User: A tryptophan, with a proline beside it, marks the site this minibinder faces on biliverdin-producing heme oxygenase from Alphaproteobacteria.

The target is: MHDRIRQGTRAQHERVDAAYAGYDLSTRPDYIQFLQAHRKALWRLEPSWRPVDRAEFTDLAANLDADLDELSARPARPEAVACLDGLAVAYVMRGSRLGGAILRRRIGRGLPGRYMHLPMTLSWPEFTRQLDQVSLDDAIIADARAAFAAFLPTDDR

The starting binder is: MSARERLRRALREEDAEEVVRAFGEMLREDAPFSRGFTSEDLVELALDQLDMAIKGKSSAPVREFREGRNPEELLRAVRRAVEEILR

Predicted structure:
Amino acid sequence: MHDRIRQGTRAQHERVDAAYAGYDLSTRPDYIQFLQAHRKALWRLEPSWRPVDRAEFTDLAANLDADLDELSARPARPEAVACLDGLAVAYVMRGSRLGGAILRRRIGRGLPGRYMHLPMTLSWPEFTRQLDQVSLDDAIIADARAAFAAFLPTDDR
Amino acid sequence: MSARERLRRALREEDAEEVVRAFGEMLREDAPFSRGFTSEDLVELALDQLDMAIKGKSSAPVREFREGRNPEELLRAVRRAVEEILR
Repeated sequence: MHDRIRQGTRAQHERVDAAYAGYDLSTRPDYIQFLQAHRKALWRLEPSWRPVDRAEFTDLAANLDADLDELSARPARPEAVACLDGLAVAYVMRGSRLGGAILRRRIGRGLPGRYMHLPMTLSWPEFTRQLDQVSLDDAIIADARAAFAAFLPTDDR
Repeated sequence: MSARERLRRALREEDAEEVVRAFGEMLREDAPFSRGFTSEDLVELALDQLDMAIKGKSSAPVREFREGRNPEELLRAVRRAVEEILR
């Protein structure tokens, strides 16, 4: 399961990476835009959060809002997307945390880092081991592509 | 040799620095990201993920390893979690 979802979403993941590559997290304006894009994604995907993930993803969202409140930059809550497969959403949400471990080192001095430094309850290999226990379902791959699209910083991209 | 085989070997040889490097390579192979990362990035990623895996215990072994100290303490702290991940 894990290897097939990784391969099946590679293009969407690369598009998200490219869209985020221009953010200089050492600067306040770019870090704000980065956080706002993540906040948009989290709340658009919230209806799809698995019950087992809900408490933890709520903590992520709360820390993100706390950072944006400190920066005086909390936007209105976005409209949600259609409900997607919860495991597909978990794959993308937890994967964003893994990439974040590299990026959080680039946050500018004095900028709040609650969201980017919040530890997860599962390491990535622990999560992918759980993912490998699930029967193959190509519909999960399609929903993971949609979940990656929710992370794109603008609606018009 | 796969990153998992490399990691198993590093555990057998009790080479903490190689455990960290091999764990980082495993993460690169398994991860949903496609960007090239330096060896230093992969070490930091590995330490981040190992620190999560030993949650409920002290983060001192990871902190000390980052500072270049007590690699044997890191190995002791992570061995069980890494073995479970490899099963």

How is each substitution judged?

Advisor: Against the incumbent, the best design so far. All structures and binding outcomes are predictions drawn from modelled interfaces, not measurements. Substitutions are always in the binder.

User: The first step pairs Asp48Glu with Gln49Tyr. Asp48 forms a salt bridge with target Arg104, while Gln49 touches Leu98 and Ser123 and hydrogen-bonds to the Trp124 backbone. What happens?

Advisor: Predicted binding is unchanged. The binder shifts, Glu48 keeps the bridge, and Tyr49 trades the hydrogen bond for packing on target Trp124 and Pro125. The starting design stays.

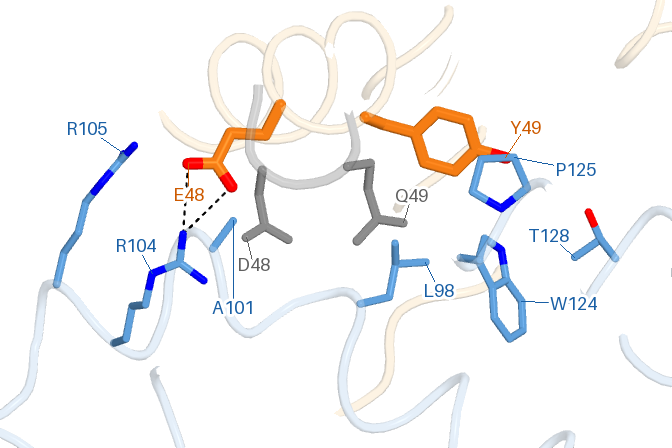
Asp48Glu and Gln49Tyr near target Arg104 and Trp124, with old side chains gray, new ones orange and target residues blue. Dashes in these pictures mark polar contacts in a single prediction; a bond that most other predictions lack is treated as absent in the text.

User: What about Ala53Lys, in the third helix, where alanine makes no steady contact?

Advisor: Computed binding holds level. Lys53 pairs with target Glu126 but also approaches Arg129, so attraction and repulsion may cancel.

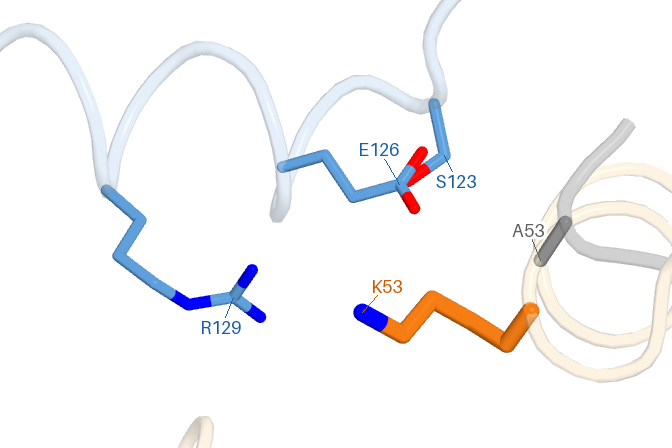
Ala53Lys with target Ser123, Glu126 and Arg129.

User: And Arg87Leu? This terminal arginine only grazes target Arg129.

Advisor: It makes no difference to predicted binding. Leu87 has no lasting contact, suggesting a peripheral position.

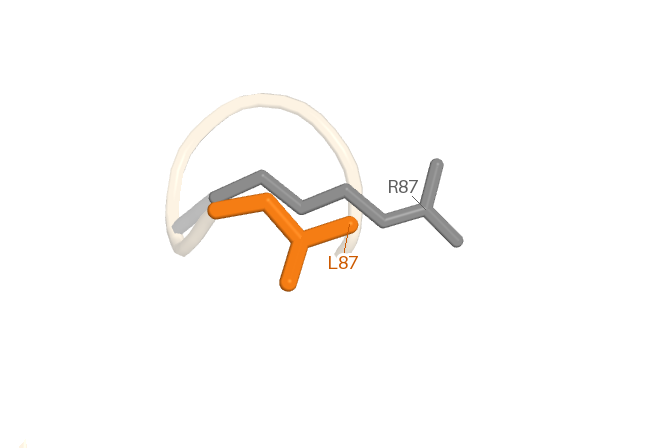
Arg87Leu, with the old binder overlaid on the new pose and no target residue close enough to draw.

User: Leu27, in the second helix, rests on target Trp124 and Pro125. How does Leu27Ile fare?

Advisor: About the same in predicted binding. Ile27 keeps those partners and adds Leu98; either greasy side chain seems to serve.

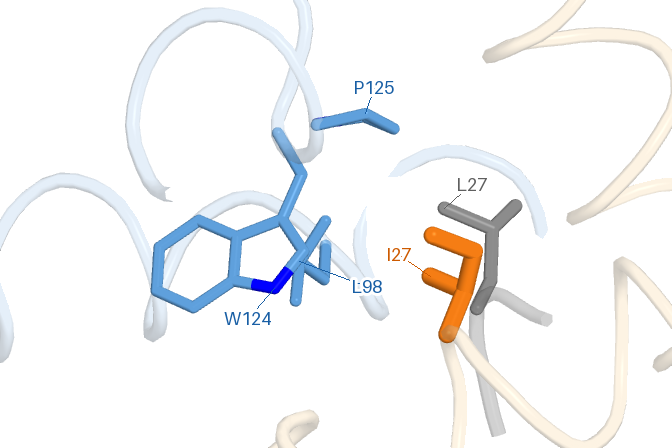
Leu27Ile with target Leu98, Trp124 and Pro125.

User: Leu45, in the third helix, lies against target Leu98 and Ile102. What does Leu45Glu do?

Advisor: Computed binding goes down, so Leu45 stays. Glu45 gains a salt bridge with target Arg104 but loses Ile102. Placing charge against a hydrophobic patch probably costs more than the bridge returns.

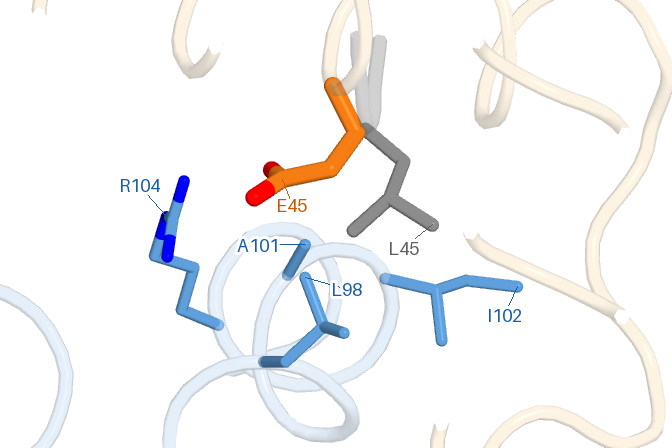
Leu45Glu with target Leu98, Ile102 and Arg104.

User: Back at Ala53, which lacks a steady partner, what about Ala53Glu?

Advisor: Predicted binding is improved, and this becomes the incumbent. Glu53 hydrogen-bonds to target Ser123, packs against Pro125 and forms a salt bridge with Arg129. Since lysine brought no gain, this spot apparently prefers negative charge.

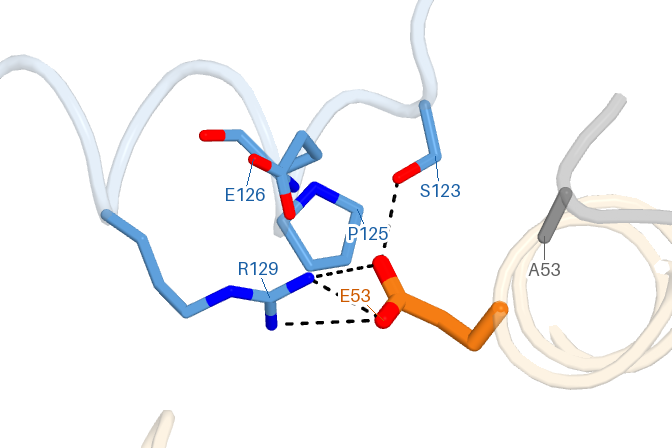
Ala53Glu with target Ser123, Pro125, Glu126 and Arg129.

User: Glu44 leans on target Arg105. What follows from Glu44Lys?

Advisor: Computed binding stays put, and Glu44 remains. Lys44 still touches Arg105 despite their like charges, perhaps because flexible side chains can turn their tips toward water.

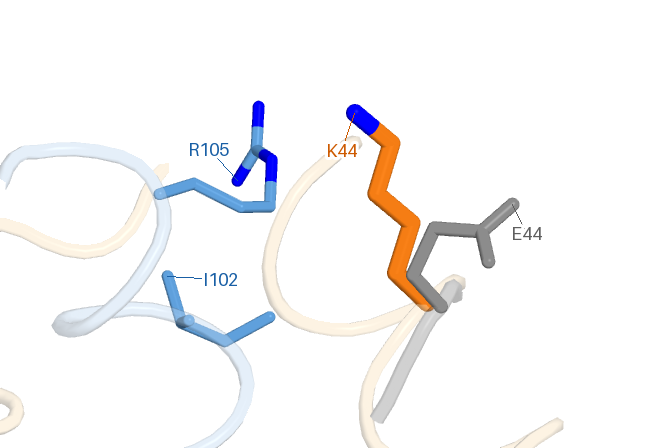
Glu44Lys with target Ile102 and Arg105.

User: This step combines Pro32Ile and Glu64Arg. Pro32, in a loop, touches target His13, Gly95 and Ser96; Glu64 has no steady contact. The result?

Advisor: A much better predicted binder, and both substitutions carry forward. Ile32 keeps those partners, adds target Val92 and Phe148, and makes a backbone-to-backbone hydrogen bond with Gly95. Unlike proline, isoleucine has a backbone NH to donate. Arg64 stays off the interface, which makes Ile32 the likelier cause, though neither is tested alone.

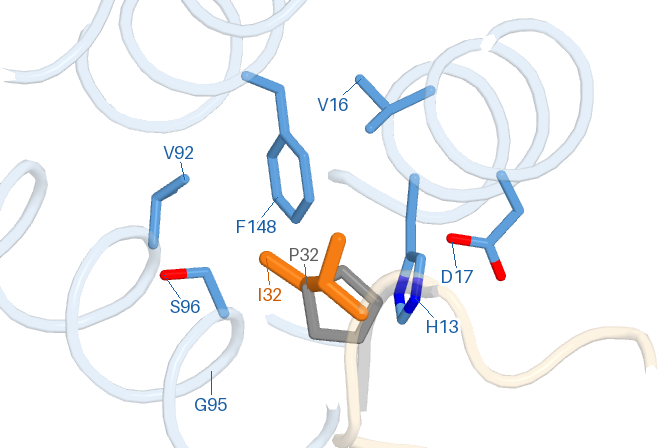
Pro32Ile with target His13, Val92, Gly95, Ser96 and Phe148.

User: What about Glu29Tyr with Phe33Val? Glu29 forms a salt bridge with target Arg6. Phe33 now sits among target Val16, Tyr20, His38, Ser96, Leu103 and Phe151, its backbone hydrogen-bonded to Asp17.

Advisor: Predicted binding is reduced, and the pair is dropped. Tyr29 only brushes target Arg6 and His13, and Val33 retains just Tyr20 and Leu103. The lost bridge, the underfilled pocket or both could be responsible.

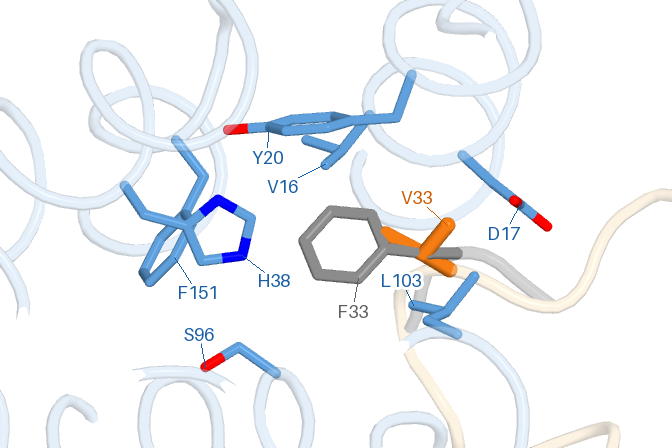
Phe33Val with target Val16, Tyr20, His38, Leu103 and Phe151.

User: And Arg35Leu with Leu45Ile? Arg35 touches target Ala18, and Leu45 covers Leu98 and Ile102.

Advisor: Predicted binding is unchanged, as is the incumbent. Leu35 meets target Asp17 instead, while Ile45 preserves the leucine's contacts, consistent with that patch accepting another hydrophobic residue.

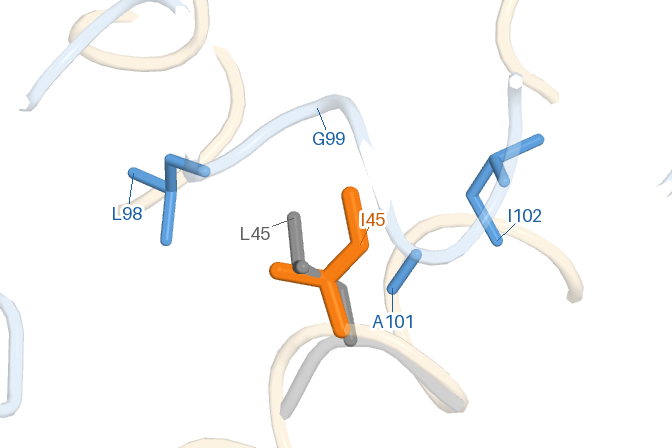
Leu45Ile with target Leu98 and Ile102.

User: How about Phe33Tyr alone, in the pocket lined by target Val16, Tyr20, His38 and Phe151?

Advisor: It is an equally good predicted binder, so Phe33 stays. Tyr33 hydrogen-bonds to target His38 and Ser96 but gives up Val16 and Phe151. Polar gains may offset hydrophobic losses.

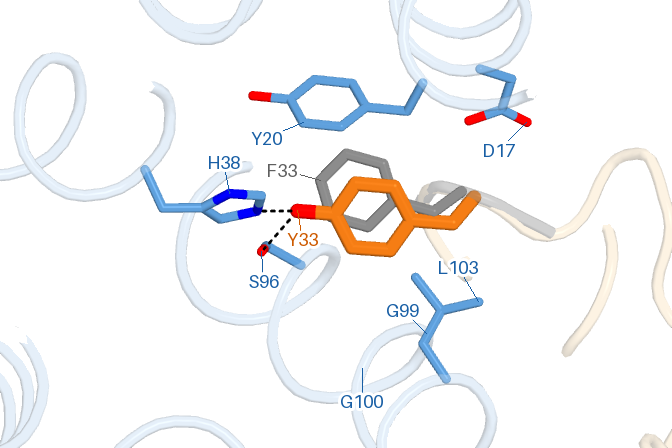
Phe33Tyr with target Tyr20, His38, Ser96 and Leu103.

User: What of Ala31Phe with Phe33Ile? Ala31 touches target Leu98 and hydrogen-bonds through its backbone to His13, while Phe33 fills that pocket.

Advisor: Computed binding goes down sharply, and neither is kept. Phe31 still touches target Leu98, but Ile33 has no steady contact, and binder Ile32 loses its bond to Gly95. The loop seems dislodged, whether by bulk at 31, the missing ring at 33 or both.

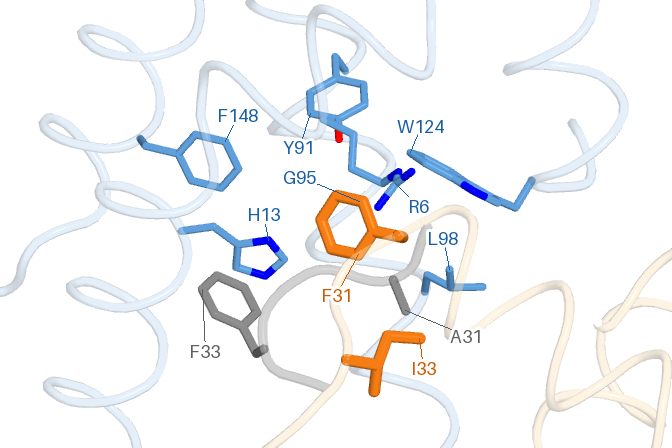
Ala31Phe and Phe33Ile, with the old binder overlaid on the new pose, near target His13, Gly95 and Leu98.

User: Arg28, in the second helix, has no steady target contact. What does Arg28Phe do?

Advisor: It leaves predicted binding where it was. Phe28 finds no partner either, so the ring presumably adds nothing.

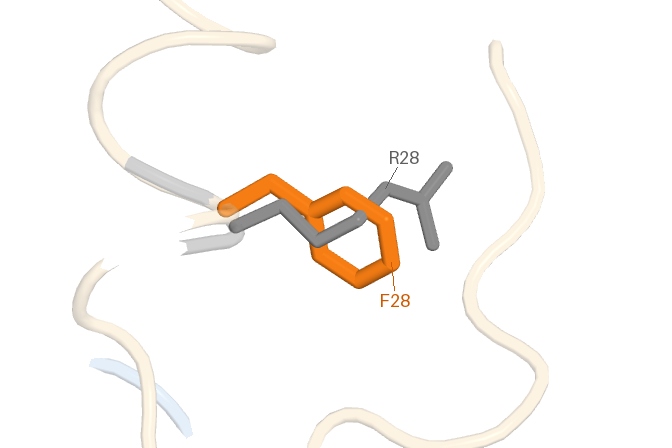
Arg28Phe, with no target residue close enough to draw.

User: And Met26Leu? Met26 touched target Pro125 at the start but no longer does.

Advisor: Computed binding is unaffected, probably because Leu26 also stays clear of the target.

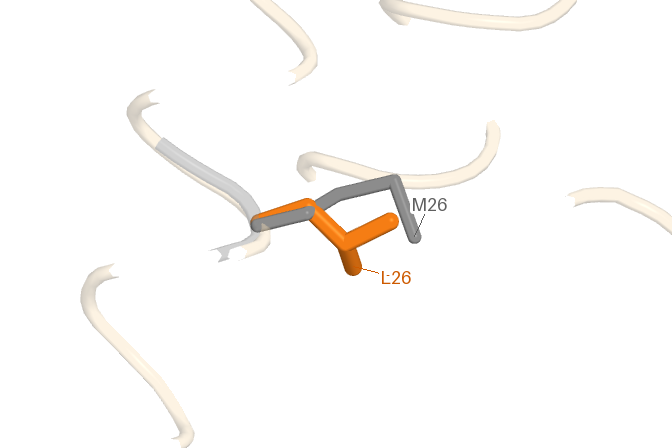
Met26Leu, with no target residue within drawing range.

User: Phe23 rests against target Pro125. What happens with Phe23Leu?

Advisor: Predicted binding holds steady. Leu23 loses that contact, which therefore seems dispensable.

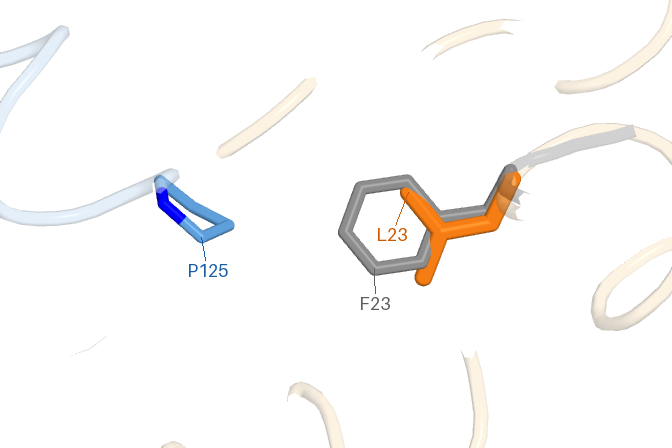
Phe23Leu with target Pro125.

User: Phe37, in the loop, covers target Gly99, Ile102 and Leu103. How does Phe37Ile compare?

Advisor: Computed binding is about the same. Ile37 keeps only Ile102, but binder Ser34 and Arg35 gain contacts with target Asp17 and Ala21, which may compensate. The incumbent stands.

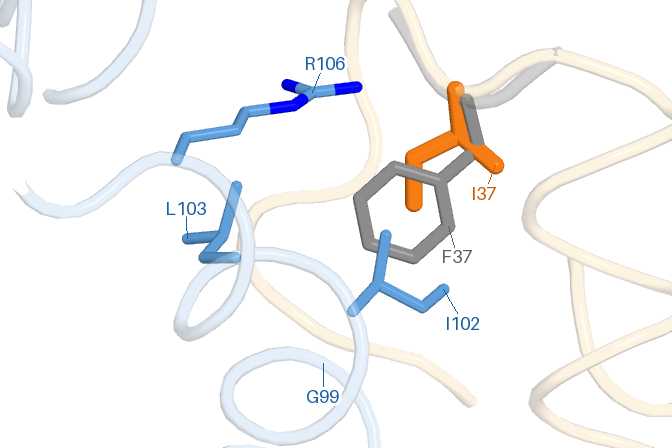
Phe37Ile with target Gly99, Ile102 and Leu103.

User: And Leu45Lys, at the leucine lying on target Leu98 and Ile102?

Advisor: That is a poorer predicted binder. Lys45 touches the same residues, so contacts alone do not explain it. With glutamate also unfavorable and isoleucine tolerated, the likely cost is partly burying a charge of either sign.

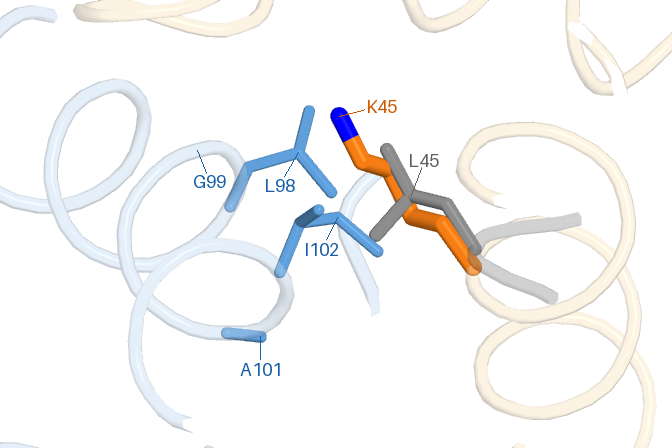
Leu45Lys with target Leu98 and Ile102.

User: Which design is best overall?

Advisor: The one carrying Pro32Ile, Ala53Glu and Glu64Arg. Its predicted binding is greatly improved over the start, and its interface is modelled with confidence.

Its sequence is: MSARERLRRALREEDAEEVVRAFGEMLREDAIFSRGFTSEDLVELALDQLDMEIKGKSSAPVRRFREGRNPEELLRAVRRAVEEILR

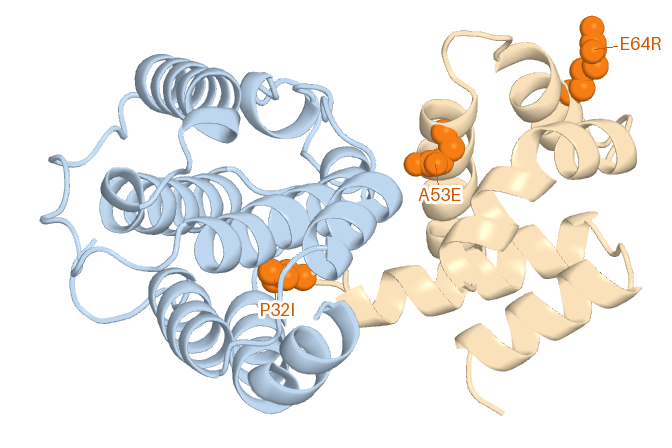
The final complex, with the target pale blue, the binder pale orange and side chains that differ from the start as orange spheres.

User: So what does this target want from a binder?

Advisor: The predictions favor a loop seated in the target's pocket. That means hydrophobic isoleucine at binder position 32, against target Val92 and Phe148 and backbone-bonded to Gly95, then phenylalanine or tyrosine at 33, beside target Tyr20 and His38. The isoleucine's gain is seen only together with Glu64Arg.

Along the binder's third helix, they favor leucine or isoleucine at 45, over target Leu98 and Ile102, and glutamate at 53, facing Ser123 and Arg129. Binder Leu27, Asp30 and Gln49 surround target Trp124, while binder Glu29 and Asp48 pair with Arg6 and Arg104, although their individual worth is not established.

They disfavor charge at binder position 45. Smaller branched residues at 33 and bulk at 31 also look risky, though each appears only in a paired substitution. The substitutions tried at 23, 26, 28, 44 and 87 offer no predicted gain.